# A minibinder against a RelE/ParE family toxin

The starting design was a 92-residue helical minibinder that laid its first and fourth helices across a type II toxin-antitoxin system RelE/ParE family toxin from an unclassified Mesotoga.

Target sequence: MKDEEKILENLRKIGLHFDNVEKFSSALRKGIDYSEPKFFSHTMFKKNFKDQSTREFKLEILGIVLGLMNDPRMGEMKTGPLKGLRSIELKTVSHGRLVYSYFKRSNTIHLIYVGSHGGLGSKYEVLQKNLGKKLSLFNREGD

Starting design: SLKELLKVIKRLLKKLTKIFYGDEAKKIIKFIEDQHEAAIGVKNKKSLEEAEKFLEEIYENYKKDFKKGDVDFLEFILDLVIAGTQLIVYKQ

This is the structural model for those sequences.
Amino acid sequence: MKDEEKILENLRKIGLHFDNVEKFSSALRKGIDYSEPKFFSHTMFKKNFKDQSTREFKLEILGIVLGLMNDPRMGEMKTGPLKGLRSIELKTVSHGRLVYSYFKRSNTIHLIYVGSHGGLGSKYEVLQKNLGKKLSLFNREGD
Amino acid sequence: SLKELLKVIKRLLKKLTKIFYGDEAKKIIKFIEDQHEAAIGVKNKKSLEEAEKFLEEIYENYKKDFKKGDVDFLEFILDLVIAGTQLIVYKQ
């Protein structure tokens, strides 16, 4: 009772929300399989994550990655030059986006970019060049 | 089953470390393993508070080697291991 609420409160401090400790226990046993899906992180994504210094941002991104482990298709499918990628809107960054691709056959997620949409626009050519290399590889493995 | 829950936490933390830091994050992996070893020994402590203090001491020793931004990730690791340890004690 007090001990249960203390556990849940401590988890909320790191951005994890469960209705009760049984849900936390169940998530540990059933919902978080570290072997599936596979994740590959682009160098740009890792740099983006490290460069953003706020705790709130880091916790949001951690929560999104955990969510992707359960639902790789949760992000909105992009159109136009970024066709074939998915994005998730961020709350901790003004006009923020996490951009990734999901390949169903291999059950693999490629994390590509995380940051502001304005920064994404100014980095559009860089993202498009990096995407071109990665799209070639992904298209051979993709949906 | 106690050891299995902590092992799941360790595997998740290693996966997250690889996702955000890549294969070269040896110091973070070592920290995760030290946290895990401390947590599986928790039933040998007089109280949960002693166990949590030990986990925090390990964290304090490691954070000296990391940039401020990376310390937030070590803190996430610490707090998740503490929550797992608390869950295990609560369920006993």

All structures and binding effects described here were predicted by computation, and none was measured.

Binder helix 1 ran from target L28, which it covered with L5, V8 and I9, to a hydrophobic pocket around target F45 and F49, where it placed F20. Helix 4 began with a salt bridge from binder E75 to target R55, then continued over target I14 and F24 toward the toxin's N terminus. Each mutant was made from the best design so far, called the parent, and compared with it. Swaps always refer to binder residues.

## Helix 1 and the supporting fold

For K15I, the predicted call was no real difference. In helix 1, the lysine had hydrogen-bonded to the backbone of target Y34 and P37 while lying against Y34, F39 and M69. Isoleucine gave all that up for a contact with target E36. Meanwhile, binder R11 gained a hydrogen bond to the target G31 backbone and a salt bridge to E36, which may have offset the loss. The parent kept its lysine.

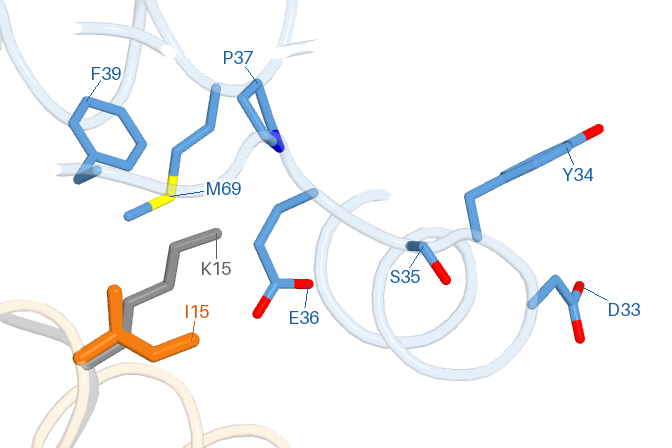
K15I, with the old side chain in gray, the new one in orange, and target residues including Y34, E36, P37, F39 and M69 in blue. Each close-up shows one of several predicted models, with close polar atoms joined by dashes; some don't hold up in repeat predictions, and the text doesn't count them.

The predicted affinity class for L16Y was severely compromised. The leucine had rested on target L62 and L66. Tyrosine kept both, reached V65 and M69 as well, and hydrogen-bonded to the L62 backbone, so the contacts alone did not explain the drop. A bulky ring with a polar tip may simply have been hard to accommodate on this hydrophobic surface.

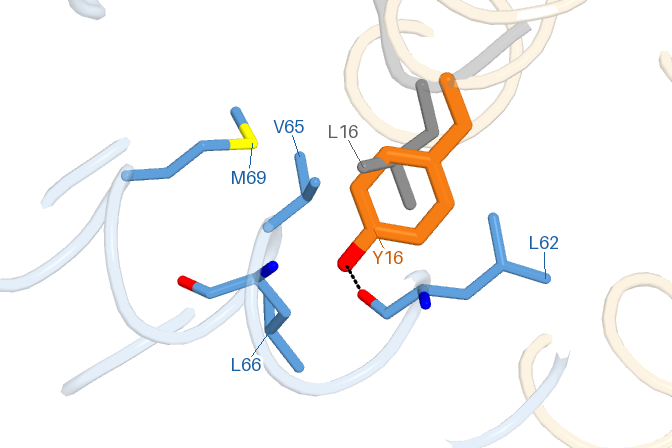
L16Y beside target L62, V65, L66 and M69.

The thing to know about L48P was that it strengthened the modelled interaction with the target. Neither leucine nor proline made a lasting target contact from this position in helix 3, so the interface offered no direct explanation. Proline restricts the backbone and might have influenced how the helix sat, but that is conjecture. L48P was carried forward as the new parent.

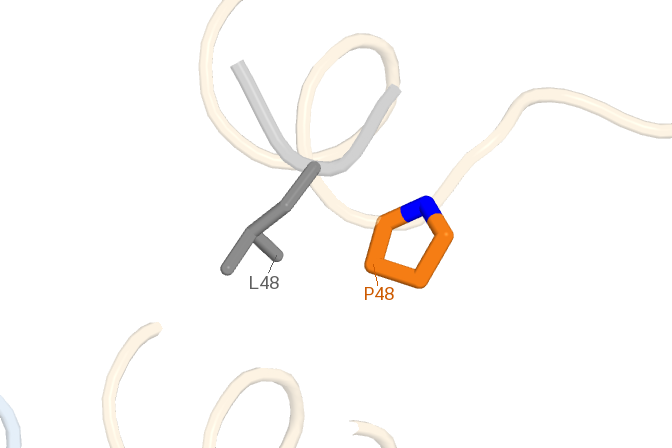
L48P, with no target residue near enough to be drawn.

Under L5I, the computed affinity hardly moved. Near the start of helix 1, the leucine had sat against target L28, whereas its beta-branched isomer only grazed it. A looser fit seemed tolerable at this end of the helix, perhaps because binder I9 also covered L28. The swap was not kept.

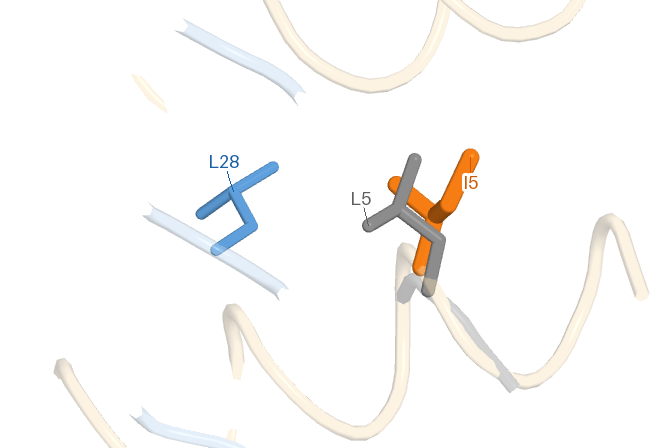
L5I next to target L28.

For L16M, the predicted call was far worse. In this parent the leucine touched target L62, L66 and M69, and methionine held only L62 and L66. Binder L12 and K15 also let go of target Y34, although K15 gained a salt bridge to target E36. Since an aromatic ring and a flexible chain both fared badly, the site probably depended on leucine's particular shape.

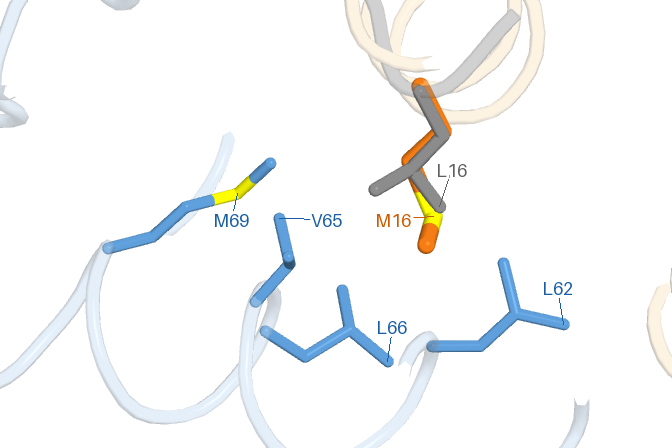
L16M among target L62, V65, L66 and M69.

## The central patch under helices 1 and 4

In predicted affinity, E75P fell into the heavily compromised class. The glutamate's salt bridge to target R55 was reduced to a glancing contact, and binder L16 lost touch with target M69. Proline also lacks the amide hydrogen used in helical hydrogen bonding, so the cost could have come from the missing charge, from distortion of helix 4, or from both.

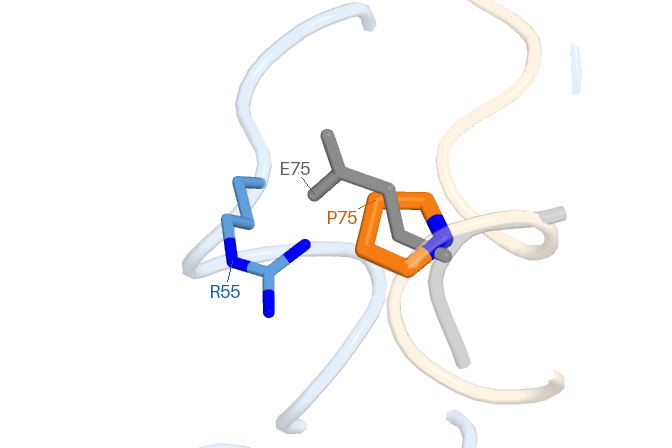
E75P opposite target R55.

The thing to know about L80A was that it greatly weakened the predicted interaction. From the middle of helix 4, leucine had reached target F24, while alanine merely brushed I14. Binder L87 also lost its contact with target V21. Alanine suits a helix well, so the likelier problem was the hydrophobic space its methyl group left unfilled.

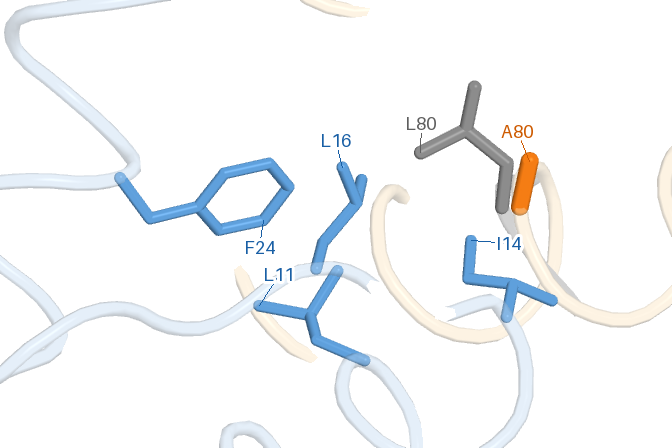
L80A with target L11, I14, L16 and F24.

Under I19Y, the expected affinity moved sharply downward. Near the end of helix 1, the isoleucine had leaned on target F39 while its backbone hydrogen-bonded to target S41. The mutant could not be placed reliably on the target, leaving its contacts unknown. One plausible reading was that tyrosine could not fit where the two chains approached so closely.

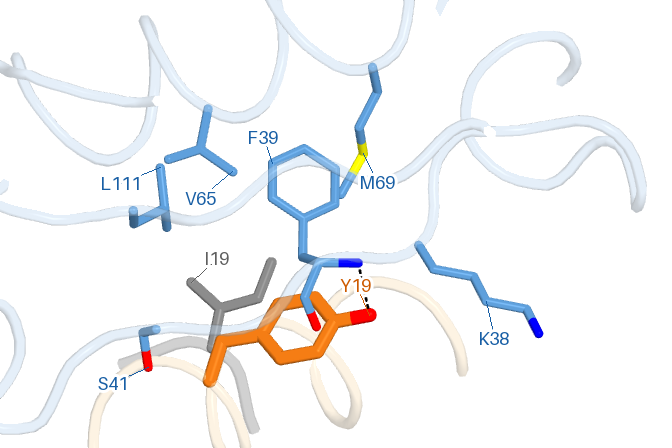
I19Y near target F39, S41, V65, M69 and L111.

For F76V, the computed call was worse. The phenylalanine in helix 4 had spanned target I14 and L62, linking the surfaces of separate target helices. Valine touched L59 instead, and binder F73 lost its hold on target L62. The smaller side chain probably could not bridge that distance, and valine's weaker preference for helices may have added to the cost.

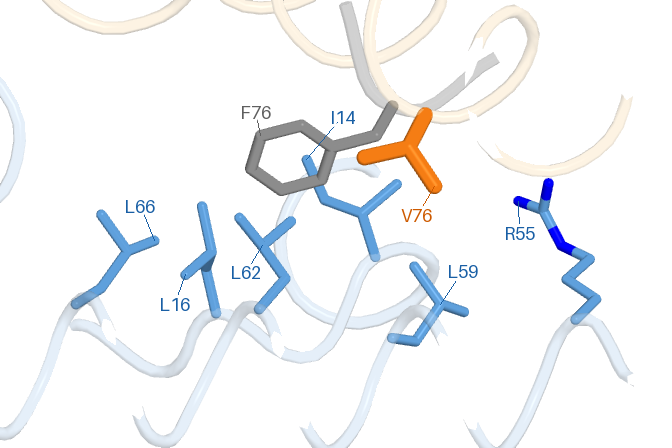
F76V amid target residues including I14, L59 and L62.

When K15I was made again, now on the parent carrying L48P, its predicted affinity class was severely compromised. The hydrogen bonds to the backbone of target Y34 and P37 disappeared as before, and isoleucine only skimmed E36 and M69. Binder L12 also lost target Y34, and binder Y90 lost target E4 and I7. Binder L16 and F76 picked up target V65 and L59 respectively, but R11 gained nothing this time. Removing the lysine may therefore have been tolerable only when other polar contacts made up for it.

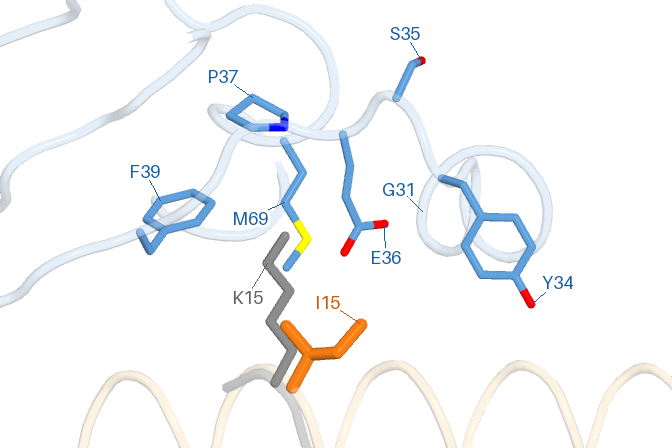
K15I alongside target Y34, E36, P37, F39 and M69.

The thing to know about I19H was that it left the modelled interaction far weaker. As with tyrosine, no trustworthy arrangement of the complex emerged, so the fate of the contacts with target F39 and S41 could not be read. Both replacements were flat rings bearing polar groups, which suggested that this position needed a compact aliphatic side chain.

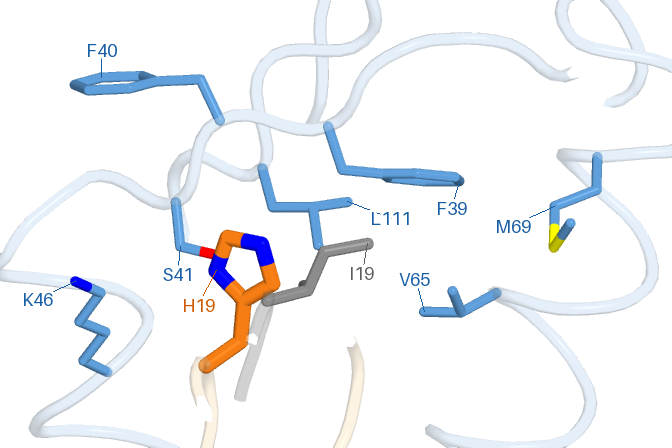
I19H with target F39, S41, K46, V65 and their neighbours.

Under F20N, the predicted affinity dropped steeply. The phenylalanine had nestled among target F45, F49, I61, L62 and V65, an entirely hydrophobic lining. The mutant's position on the target was too uncertain to assign new contacts. A small amide would fill such a pocket poorly and be costly to remove from water, so F20 was probably an anchor. The parent still carried only L48P.

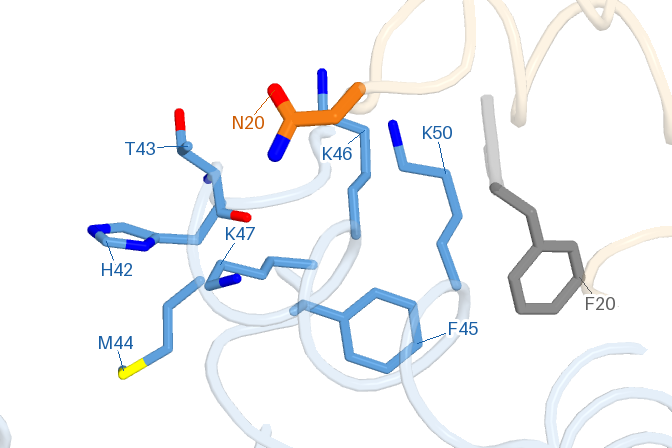
F20N laid onto the parent's pose, with target residues including T43, F45, K46 and K50.

## The rim by the target's N-terminal helices, and a binder loop

For D79R, the predicted call was better. The aspartate in helix 4 had touched only target I14. Arginine kept that contact, extended along N10 and K13, and hydrogen-bonded to N10. Elsewhere, binder E49 gained a salt bridge to target K6, and binder F76 reached target L16. The longer reach and added contacts apparently outweighed having a positive charge close to target K13. D79R joined L48P in the parent.

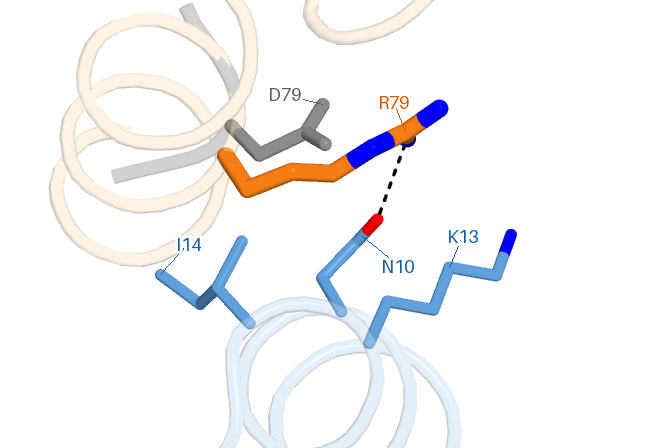
D79R beside target N10, K13 and I14.

The predicted affinity class for E49D was essentially unaltered. From helix 3, glutamate had paired with target K6 while sitting near the like charge of target D3. The shorter aspartate kept the salt bridge and was no longer close to D3, but any relief of repulsion seemed too small to matter. The parent retained E49.

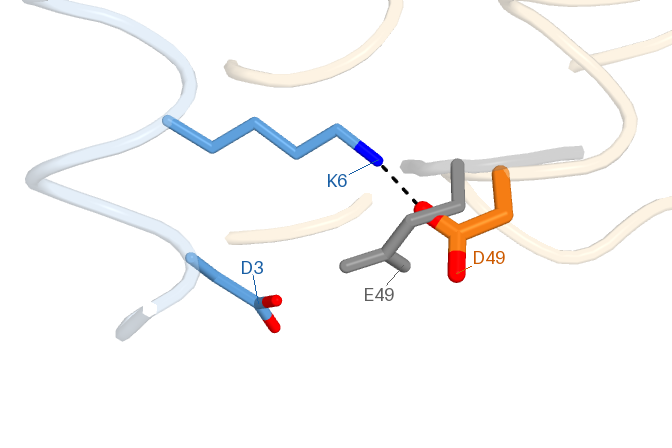
E49D near target D3 and K6.

The thing to know about L87R was that it left the predicted strength of the interaction about the same. Late in helix 4, leucine had covered target V21, F24 and S25. Arginine stayed against V21, lost F24 and hydrogen-bonded to S25, while binder K91 no longer lay near the like charge of target R29. This looked like an even trade of hydrophobic contact for polar gains, and the swap was not adopted.

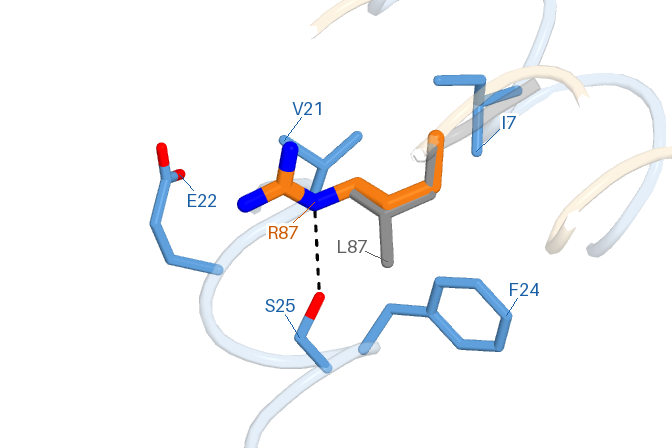
L87R facing target V21, F24 and S25.

Under N44D, the computed affinity did not move appreciably. Neither residue made a persistent target contact from this binder loop, so the added negative charge presumably had little to act on. The parent stayed as it was.

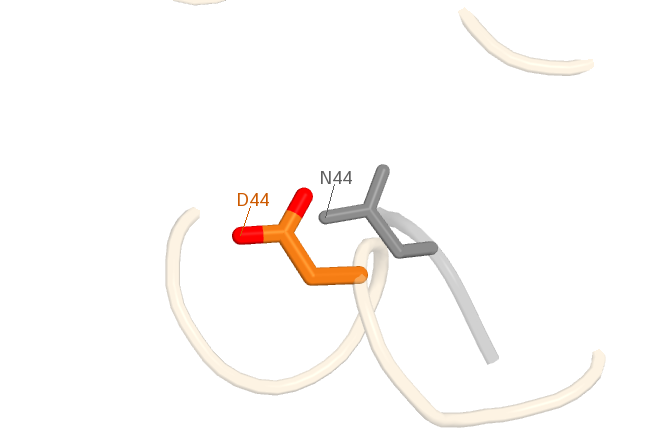
N44D, with no target residue within drawing distance.

## The interface as a whole

The best design overall carried L48P+D79R. It was predicted to bind better than the starting design, and its interface was modelled with confidence.

Final design: SLKELLKVIKRLLKKLTKIFYGDEAKKIIKFIEDQHEAAIGVKNKKSPEEAEKFLEEIYENYKKDFKKGDVDFLEFILRLVIAGTQLIVYKQ

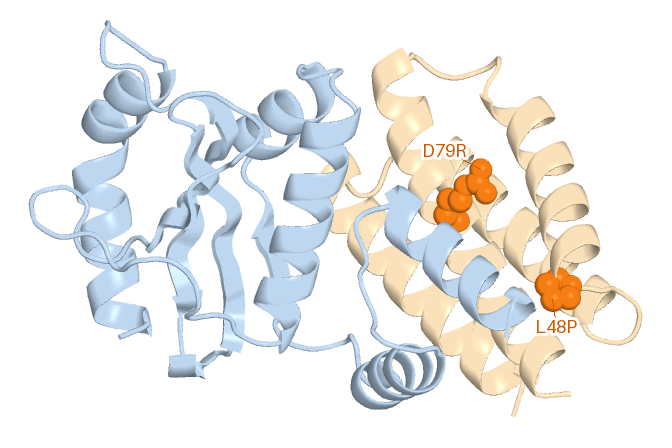
The whole final complex, with the target in pale blue, the binder in pale orange, and the side chains changed by L48P+D79R as orange spheres.

The predictions favored a closely fitted hydrophobic core. On binder helix 1, that meant leucine at 16 against target L62, L66 and M69, isoleucine at 19 beside target F39, and phenylalanine at 20 in the pocket around target F45 and F49. On helix 4, it meant a large ring at 76 spanning target I14 and L62, and leucine at 80 reaching target F24.

Around that core, they favored long polar side chains on the binder: lysine at 15 for the backbone of the target's Y34 to P37 loop, glutamate at 75 for target R55, and arginine at 79 for target N10. Proline at 48 was preferred without any steady target contact, while positions 5, 44, 49 and 87 each tolerated the replacement tried. On these predictions, the things to avoid were tyrosine or methionine at 16, polar rings at 19, a small polar residue at 20, smaller side chains at 76 or 80, proline at 75, and giving up the hydrogen bonds of K15 with nothing to replace them.